User: The target is the carrier domain of nonribosomal peptide synthetase 4 from Gibberella zeae, and the binder is a nanobody.

Target sequence: TDTTFVGQLLRKIWASVLRIPDESKLSGRSFISLGGDSIMAMQVMSRCRDHSIQLTMRDIMSGKSISDLVTLIEKEG

Starting nanobody: QVQLVETGGGSVQAGDSLTLSCAASERISGVAVEGWYRQVPGKEREPVAALDYFFDRTNYADSVEGRFTISRDNAKNTMYLRMSSLKPEDTAVYYCAANVDDDYGYSWEYWGQGTQVTVSS

Predicted complex (target, then binder):
């Protein structure tokens, strides 16, 4: 699961950008399935860059959950 | 390497229209999303319009939807932002940007230097 610092941070970023204050509603869902679009994805990328989190636009716009993204980020270092 | 150059900024009055251009020095392959940001001094840059190549559509920030139109002329390597019904709140430095994903899991951002848009009431 995503109890890591990166996972907690991504949940906060997604909750803020998607305007979904209940973080439990993010679990297991992709950014797109939660109503995300490319404008919101640009905002996510900006927040990730501020925290030195390495993600691609493809990663965000894909069917990946936050848990999937954490695995990807921590595997890359 | 690739350079993005914004043109078309200037001072206009509320209700006016203005078109910004973003010319790339060469064709950029692998662009996932490209678009426009704006920044008011002392605030964070915010995205305003995007061309989305995942779903082949345009998306806009709520504050500009219905007033701004993003488009691209591939023959000229140029992206445009047509801004109509301009408001004083639209006053900002406008930047164009392209987000490129490579095959190795890295994301690259190319930025222009910005062009000032000032809207007087």
């Amino acid at each position: 699961t995503d109890t890591t610092f990166v996972g907690q941070l991504l949940r906060k970023i997604w909750a803020s950008v998607l305007r979904i204050p209940d973080e439990s509603k993010l679990s297991g869902r992709s950014f797109i399935s939660l109503g995300g679009d490319s404008i919101m994805a640009m905002q996510v990328m900006s927040r990730c860059r501020d925290h030195s989190i390495q993600l691609t636009m493809r990663d965000i716009m894909s069917g990946k959950s936050i848990s999937d993204l954490v695995t990807l980020i921590e595997k890359e270092g | 390497q690739v350079q993005l150059v914004e043109t078309g900024g200037g001072s206009v009055q509320a209700g006016d229209s203005l078109t910004l251009s973003c010319a790339a020095s060469e064709r950029i392959s692998g662009v996932a999303v490209e678009g426009w940001y704006r920044q008011v001094p002392g605030k964070e840059r915010e995205p305003v319009a995007a061309l989305d190549y995942f779903f082949d559509r345009t998306n806009y920030a709520d504050s500009v939807e219905g007033r701004f139109t993003i488009s691209r002329d591939n023959a000229k390597n140029t992206m445009y932002l047509r801004m109509s019904s301009l408001k004083p709140e639209d006053t900002a430095v406008y930047y164009c940007a392209a987000n490129v994903d490579d095959d190795y899991g890295y994301s690259w951002e190319y930025w222009g230097q910005g062009t000032q848009v000032t809207v007087s009431s």

What does the site look like?

Expert: It is mostly helical. The target's Ile39, Met42, Met45, Met57 and Met61 offer hydrophobic surface, accompanied by polar Asp37, Ser38 and Thr56 and positively charged Arg19, Arg49 and Arg58. Numbering is sequential along each chain, with no antibody scheme applied. All structures and outcomes here are computed predictions, not measurements. Each step mutates the reference, meaning the best design so far.

User: The first step changes the binder's glutamate 109 to glutamine, in CDR3. What happens?

Expert: The modelled interface holds about level, so the reference stays. Glu109 forms a salt bridge with the target's Arg49, which neutral glutamine only grazes. The binder's Tyr37 meanwhile gains a hydrogen bond to the backbone of target Met42, possibly offsetting the loss.

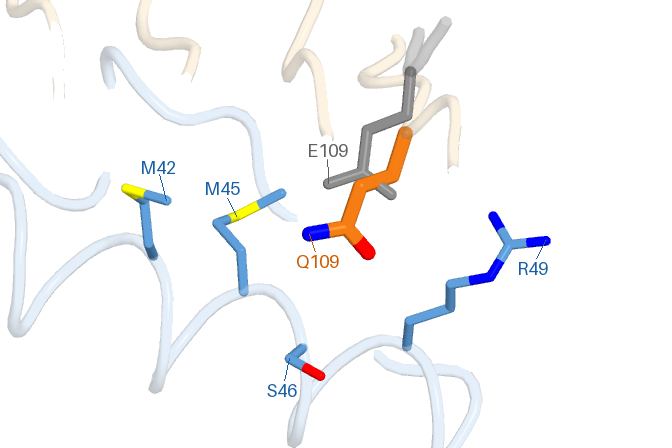
Glutamate 109 to glutamine near Met42, Met45, Ser46 and Arg49, with the old side chain gray, the new one orange and target residues blue. Throughout, dashed lines are the polar contacts of just the one model drawn; the text counts only contacts that most of the models share.

User: And glutamate 109 to lysine?

Expert: The modelled interface deteriorates, and the mutation is dropped. The original salt bridge gives way to an uncertain binding position. Since neutral glutamine is tolerated, the likely problem is a positive charge facing the target's Arg49.

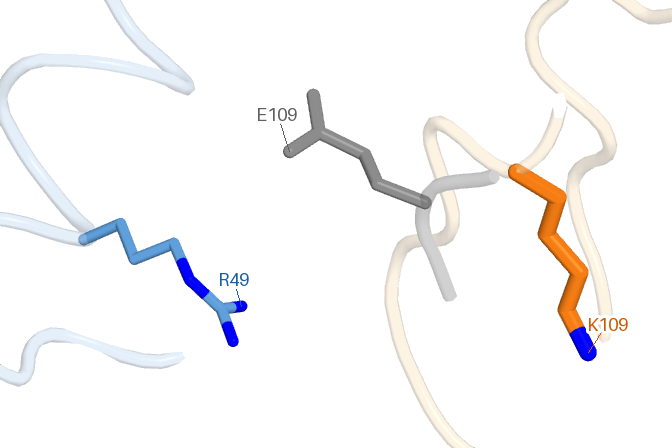
Glutamate 109 to lysine, with target Arg49.

User: What about asparagine 59 to tyrosine, in CDR2?

Expert: This also makes the modelled interface deteriorate. Asn59 rests against the target's Asp37 and hydrogen-bonds to its Ser38. With tyrosine the complex cannot be placed reliably, perhaps because the ring is too bulky to reproduce that short polar contact.

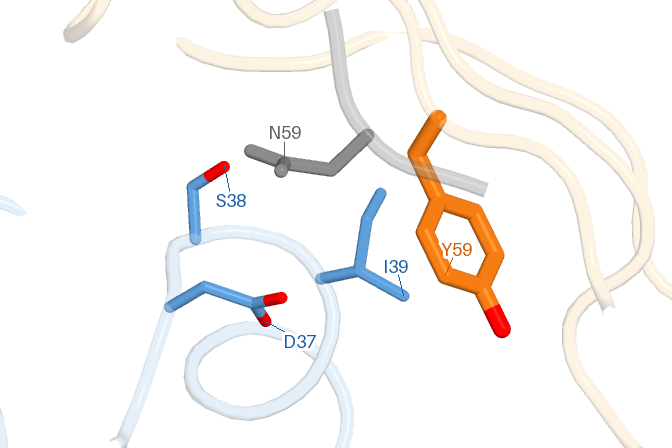
Asparagine 59 to tyrosine, with target Asp37, Ser38 and Ile39.

User: How does tyrosine 106 to proline fare, in CDR3?

Expert: The modelled interface improves, and this becomes the reference. Tyr106 only brushes the target's Gln54 and Thr56, and proline has no lasting contact. The binder's Tyr37 gains the hydrogen bond to target Met42's backbone, while its Asp101 loses contact with target Thr56 and Met57, including a backbone hydrogen bond. Proline may reshape the loop, but the contacts do not clearly explain the gain.

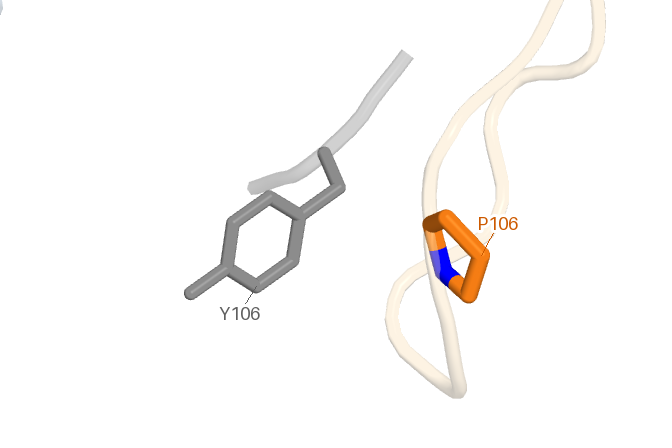
Tyrosine 106 to proline, with the old binder laid onto the new pose and no target residue close enough to draw.

User: With Pro106 carried forward, what does phenylalanine 54 to lysine do in CDR2?

Expert: The modelled interface deteriorates sharply. Phe54 lies against the target's Met57, Arg58 and Met61, whereas the lysine variant has no dependable binding position. Removing a ring from the methionines and adding a positive charge near the arginine could both contribute.

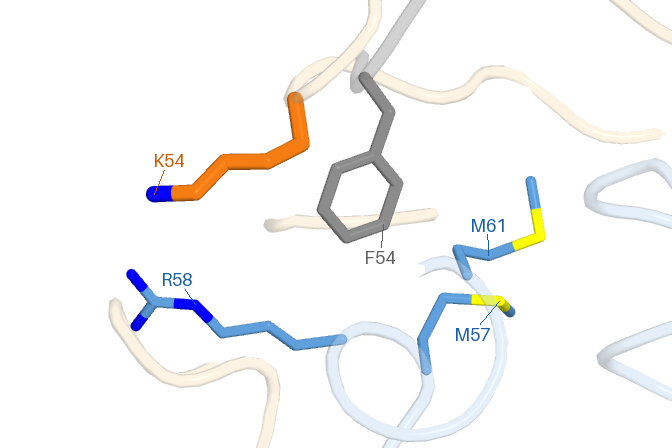
Phenylalanine 54 to lysine, with target Met57, Arg58 and Met61.

User: And valine 33 to alanine, in CDR1?

Expert: Here the modelled interface deteriorates. Val33 touches the target's Ser38, Met42 and Met57, but alanine reaches only Met57, which also loses its contact with the binder's Asn99. Valine's branches probably fill space that a lone methyl group leaves empty.

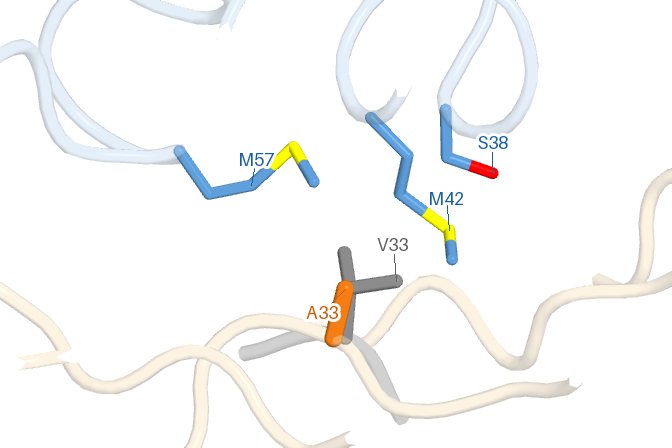
Valine 33 to alanine, with target Ser38, Met42 and Met57.

User: What follows from serine 107 to leucine, in CDR3?

Expert: A large deterioration in the modelled interface. Ser107 makes only glancing contact with the target's Thr56, yet with leucine the docking becomes uncertain. So light a contact explains little, though a larger side chain might crowd this edge or disturb the loop.

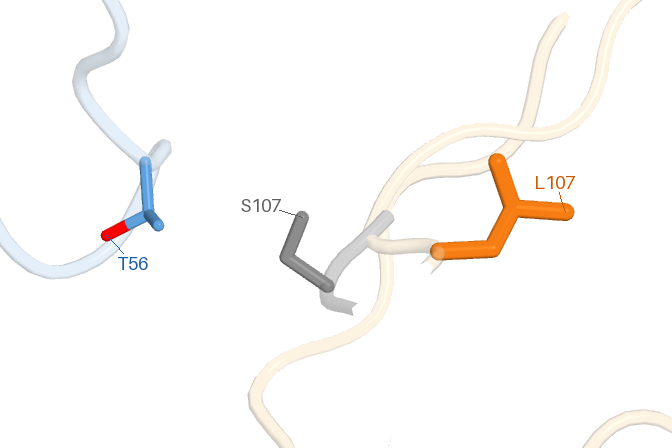
Serine 107 to leucine near target Thr56, with the variant laid onto the earlier design's pose.

User: How about aspartate 52 to glutamate, in CDR2?

Expert: The modelled interface deteriorates greatly. Asp52 sits against the target's Ser38, and glutamate yields no trustworthy arrangement of the complex. The charge is unchanged, so the extra methylene group presumably spoils a close fit.

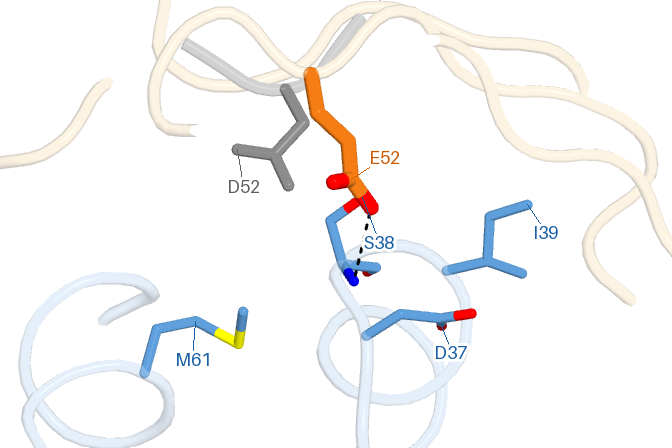
Aspartate 52 to glutamate, with target Asp37, Ser38, Ile39 and Met61.

User: What does asparagine 59 to tyrosine do now that the reference has Pro106?

Expert: This time the modelled interface deteriorates severely. Asparagine's contact with target Asp37 and hydrogen bond to target Ser38 again give way to an unreliable placement. The same direction in both backgrounds suggests a local mismatch with the large ring.

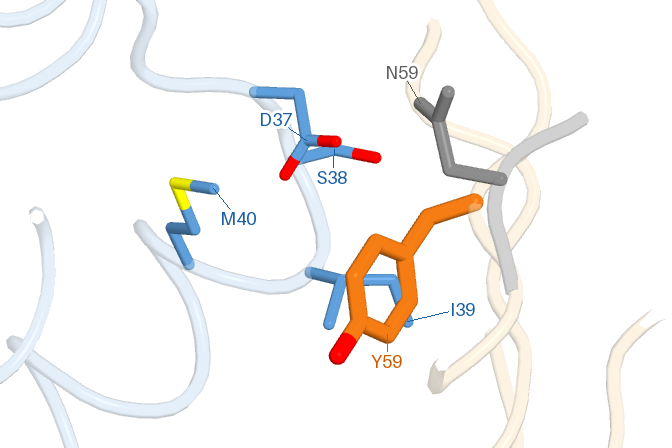
Asparagine 59 to tyrosine near target Asp37, Ser38, Ile39 and Met40, with the variant laid onto the earlier design's pose.

User: And phenylalanine 55 to leucine, also in CDR2?

Expert: With leucine, the modelled interface deteriorates. Phe55 leans on the target's Met61, while leucine keeps no consistent contact. A new hydrogen bond from binder Asp52 to target Ser38 does not make up the difference. Hydrophobicity alone seems insufficient here without the ring's reach and flat face.

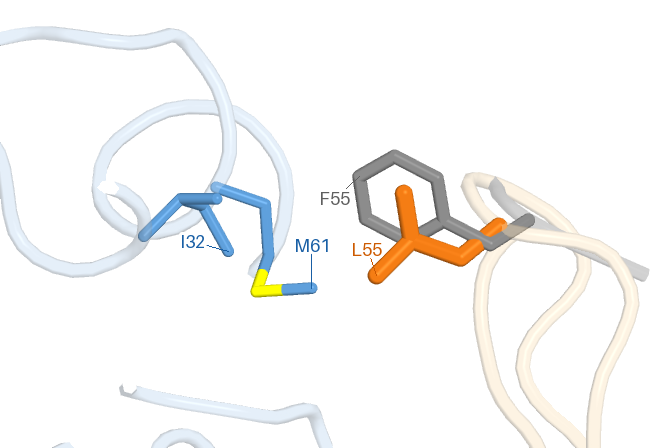
Phenylalanine 55 to leucine, with target Ile32 and Met61.

User: What if a step combines valine 33 to histidine with arginine 57 to leucine, in the binder's CDR2?

Expert: The modelled interface deteriorates. His33 keeps valine's contacts with target Met42 and Met57 but loses Ser38. The binder's Arg57 has no stable contact, and its replacement just skims target Met61. Binder Ala50 gains target Met42, but Asp52 loses target Ser38, and Phe54 loses target Met57 and Met61. Histidine may displace its neighbors, although neither mutation can be blamed separately.

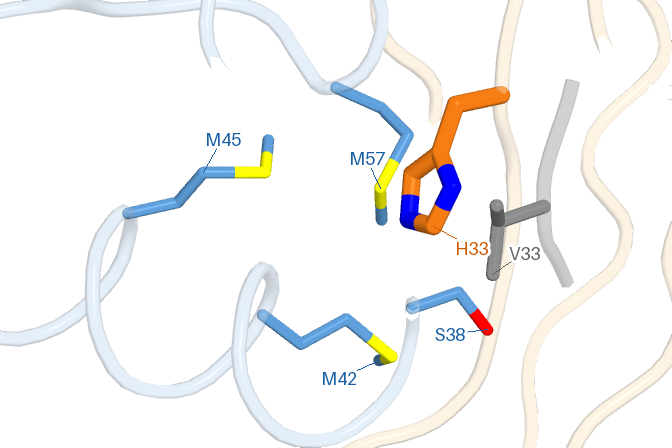
Valine 33 to histidine, with target Ser38, Met42, Met45 and Met57.

User: What about aspartate 52 to leucine?

Expert: The modelled interface deteriorates by a wide margin. In place of aspartate's contact with target Ser38, there is no well-defined binding position. Taken with the glutamate result, this suggests that the spot needs a side chain both short and polar.

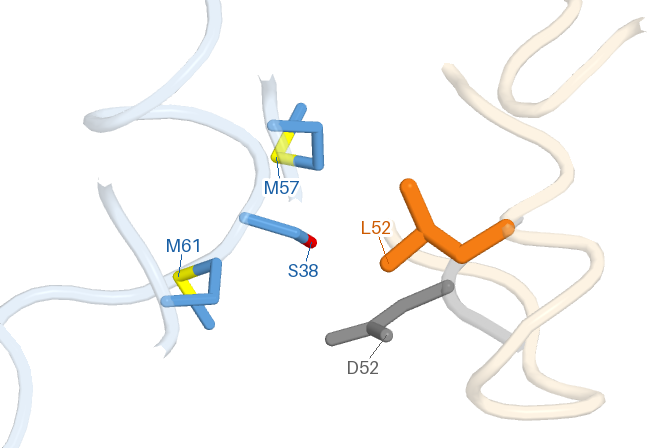
Aspartate 52 to leucine, with target Ser38, Met57 and Met61.

User: How does phenylalanine 54 to tyrosine fare together with tryptophan 108 to glutamate, in CDR3?

Expert: The pair improves the modelled interface and joins Pro106 in the reference. Tyr54 keeps the ring's contact with target Met61 but gives up Met57 and Arg58. Trp108 only grazes target Gln54, and glutamate has no persistent partner. The target's Arg58 gains a backbone hydrogen bond with binder Asp102 and a salt bridge with binder Asp103, while binder Val33 loses target Met42. Better pairing with Arg58 may explain the gain, but neither mutation can take sole credit.

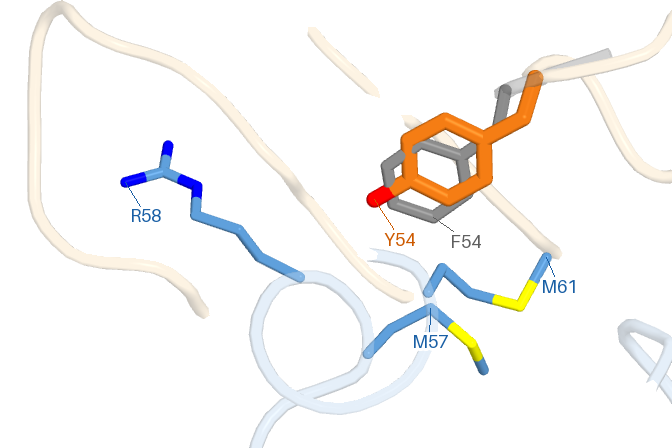
Phenylalanine 54 to tyrosine, with target Met57, Arg58 and Met61.

User: From there, what does glutamate 109 to aspartate do?

Expert: It makes the modelled interface deteriorate sharply. Both residues form the salt bridge with target Arg49, but other contacts shift. Binder Glu44 gains target Gln43 and Arg47, and Tyr54 regains target Arg58. Against that, Val33 loses target Ser38, Asn99 loses target Met57, and Asp102 loses its hydrogen bond to target Arg58. The shorter side chain may pull the binder out of position to reach the arginine, which would explain why full-length, neutral glutamine is tolerated earlier.

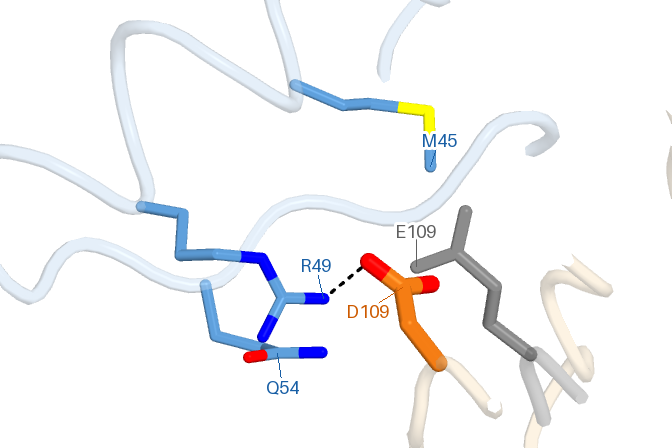
Glutamate 109 to aspartate, with target Met45, Arg49 and Gln54.

User: And asparagine 99 to tyrosine, in CDR3?

Expert: The modelled interface improves, so Tyr99 enters the reference. Asparagine touches only the target's Met57, whereas tyrosine spans Met45 and Met57. Binder Val33 recovers target Met42 and Glu44 meets target Arg47, though Asp102 loses its hydrogen bond to target Arg58. An aromatic face suits flexible, sulfur-containing methionines, and the broader coverage probably accounts for the gain.

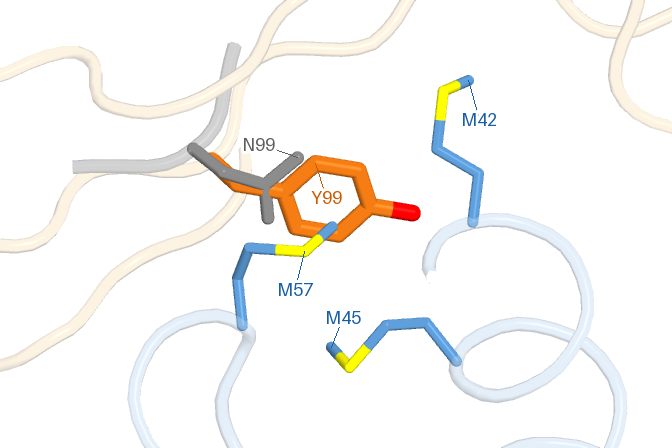
Asparagine 99 to tyrosine, with target Met42, Met45 and Met57.

User: What about aspartate 101 to tryptophan with glutamate 109 to tyrosine, both in CDR3?

Expert: Together they cause the modelled interface to deteriorate. Trp101 lies against target Met57 and Arg58, with a backbone hydrogen bond to the latter, but lacks aspartate's salt bridge to it. Tyr109 gives up the bridge to target Arg49 and finds no regular contact. Binder Asp103 also loses its bridge to target Arg58, and Ser107 loses target Thr56. The lost charge pairs likely outweigh the new packing, though each mutation's share is unknown.

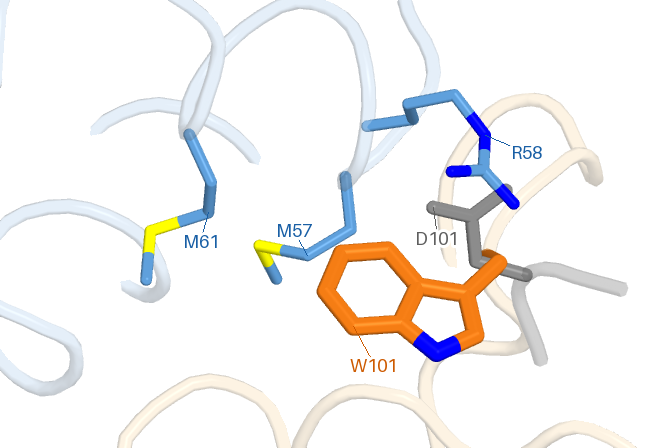
Aspartate 101 to tryptophan, with target Met57, Arg58 and Met61.

User: And proline 106 to tyrosine, restoring the starting residue?

Expert: The modelled interface is essentially unchanged, and the reference keeps proline. Neither residue holds a contact with the target. Its Arg58 trades the salt bridge with binder Asp103 for a backbone hydrogen bond with Asp102. Proline's earlier advantage apparently depends on the surrounding sequence.

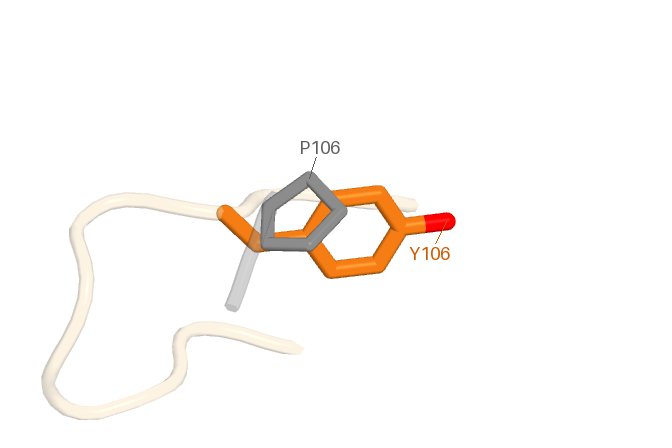
Proline 106 to tyrosine, with no target residue close enough to draw.

User: Which design is best overall?

Expert: The one combining phenylalanine 54 to tyrosine, asparagine 99 to tyrosine, tyrosine 106 to proline and tryptophan 108 to glutamate. Its modelled interface is confidently predicted and greatly improves on the start.

Final sequence: QVQLVETGGGSVQAGDSLTLSCAASERISGVAVEGWYRQVPGKEREPVAALDYYFDRTNYADSVEGRFTISRDNAKNTMYLRMSSLKPEDTAVYYCAAYVDDDYGPSEEYWGQGTQVTVSS

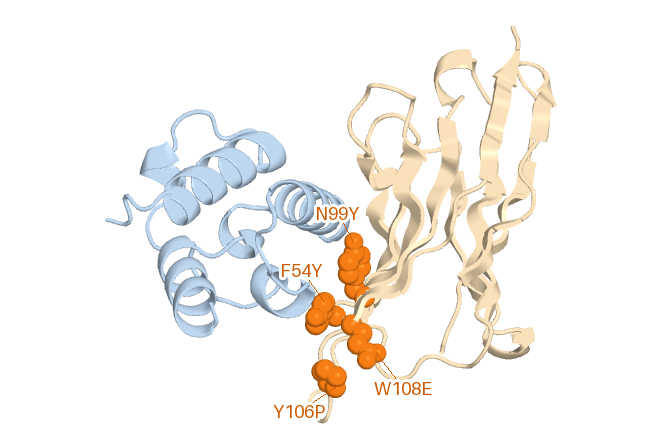
The whole final complex, with the target pale blue, the binder pale orange and side chains that differ from the start as orange spheres.

User: So what does this target want from a binder?

Expert: The predictions favor close coverage of its methionines: Tyr99 over Met45 and Met57, aromatic rings at binder positions 54 and 55 against Met61, and compact Val33 touching Ser38, Met42 and Met57. The binder's Tyr37, Pro47 and Ala50 extend that coverage across target Ile39 and Met42, though no step tests them.

Near target Ser38, they favor short polar residues, Asp52 and Asn59, and beside target Thr56, small Ser107. Acidic residues meet the target's arginines: Asp101 and Asp103 at Arg58, Glu109 at Arg49, and the untested Glu44 and Asp62 at Arg47 and Arg19. At 109, length appears to matter more than keeping the charge.

The predictions argue against lysine at binder positions 54 or 109, extra bulk at 52, 59 or 107, and smaller side chains at 33, 55 or 109.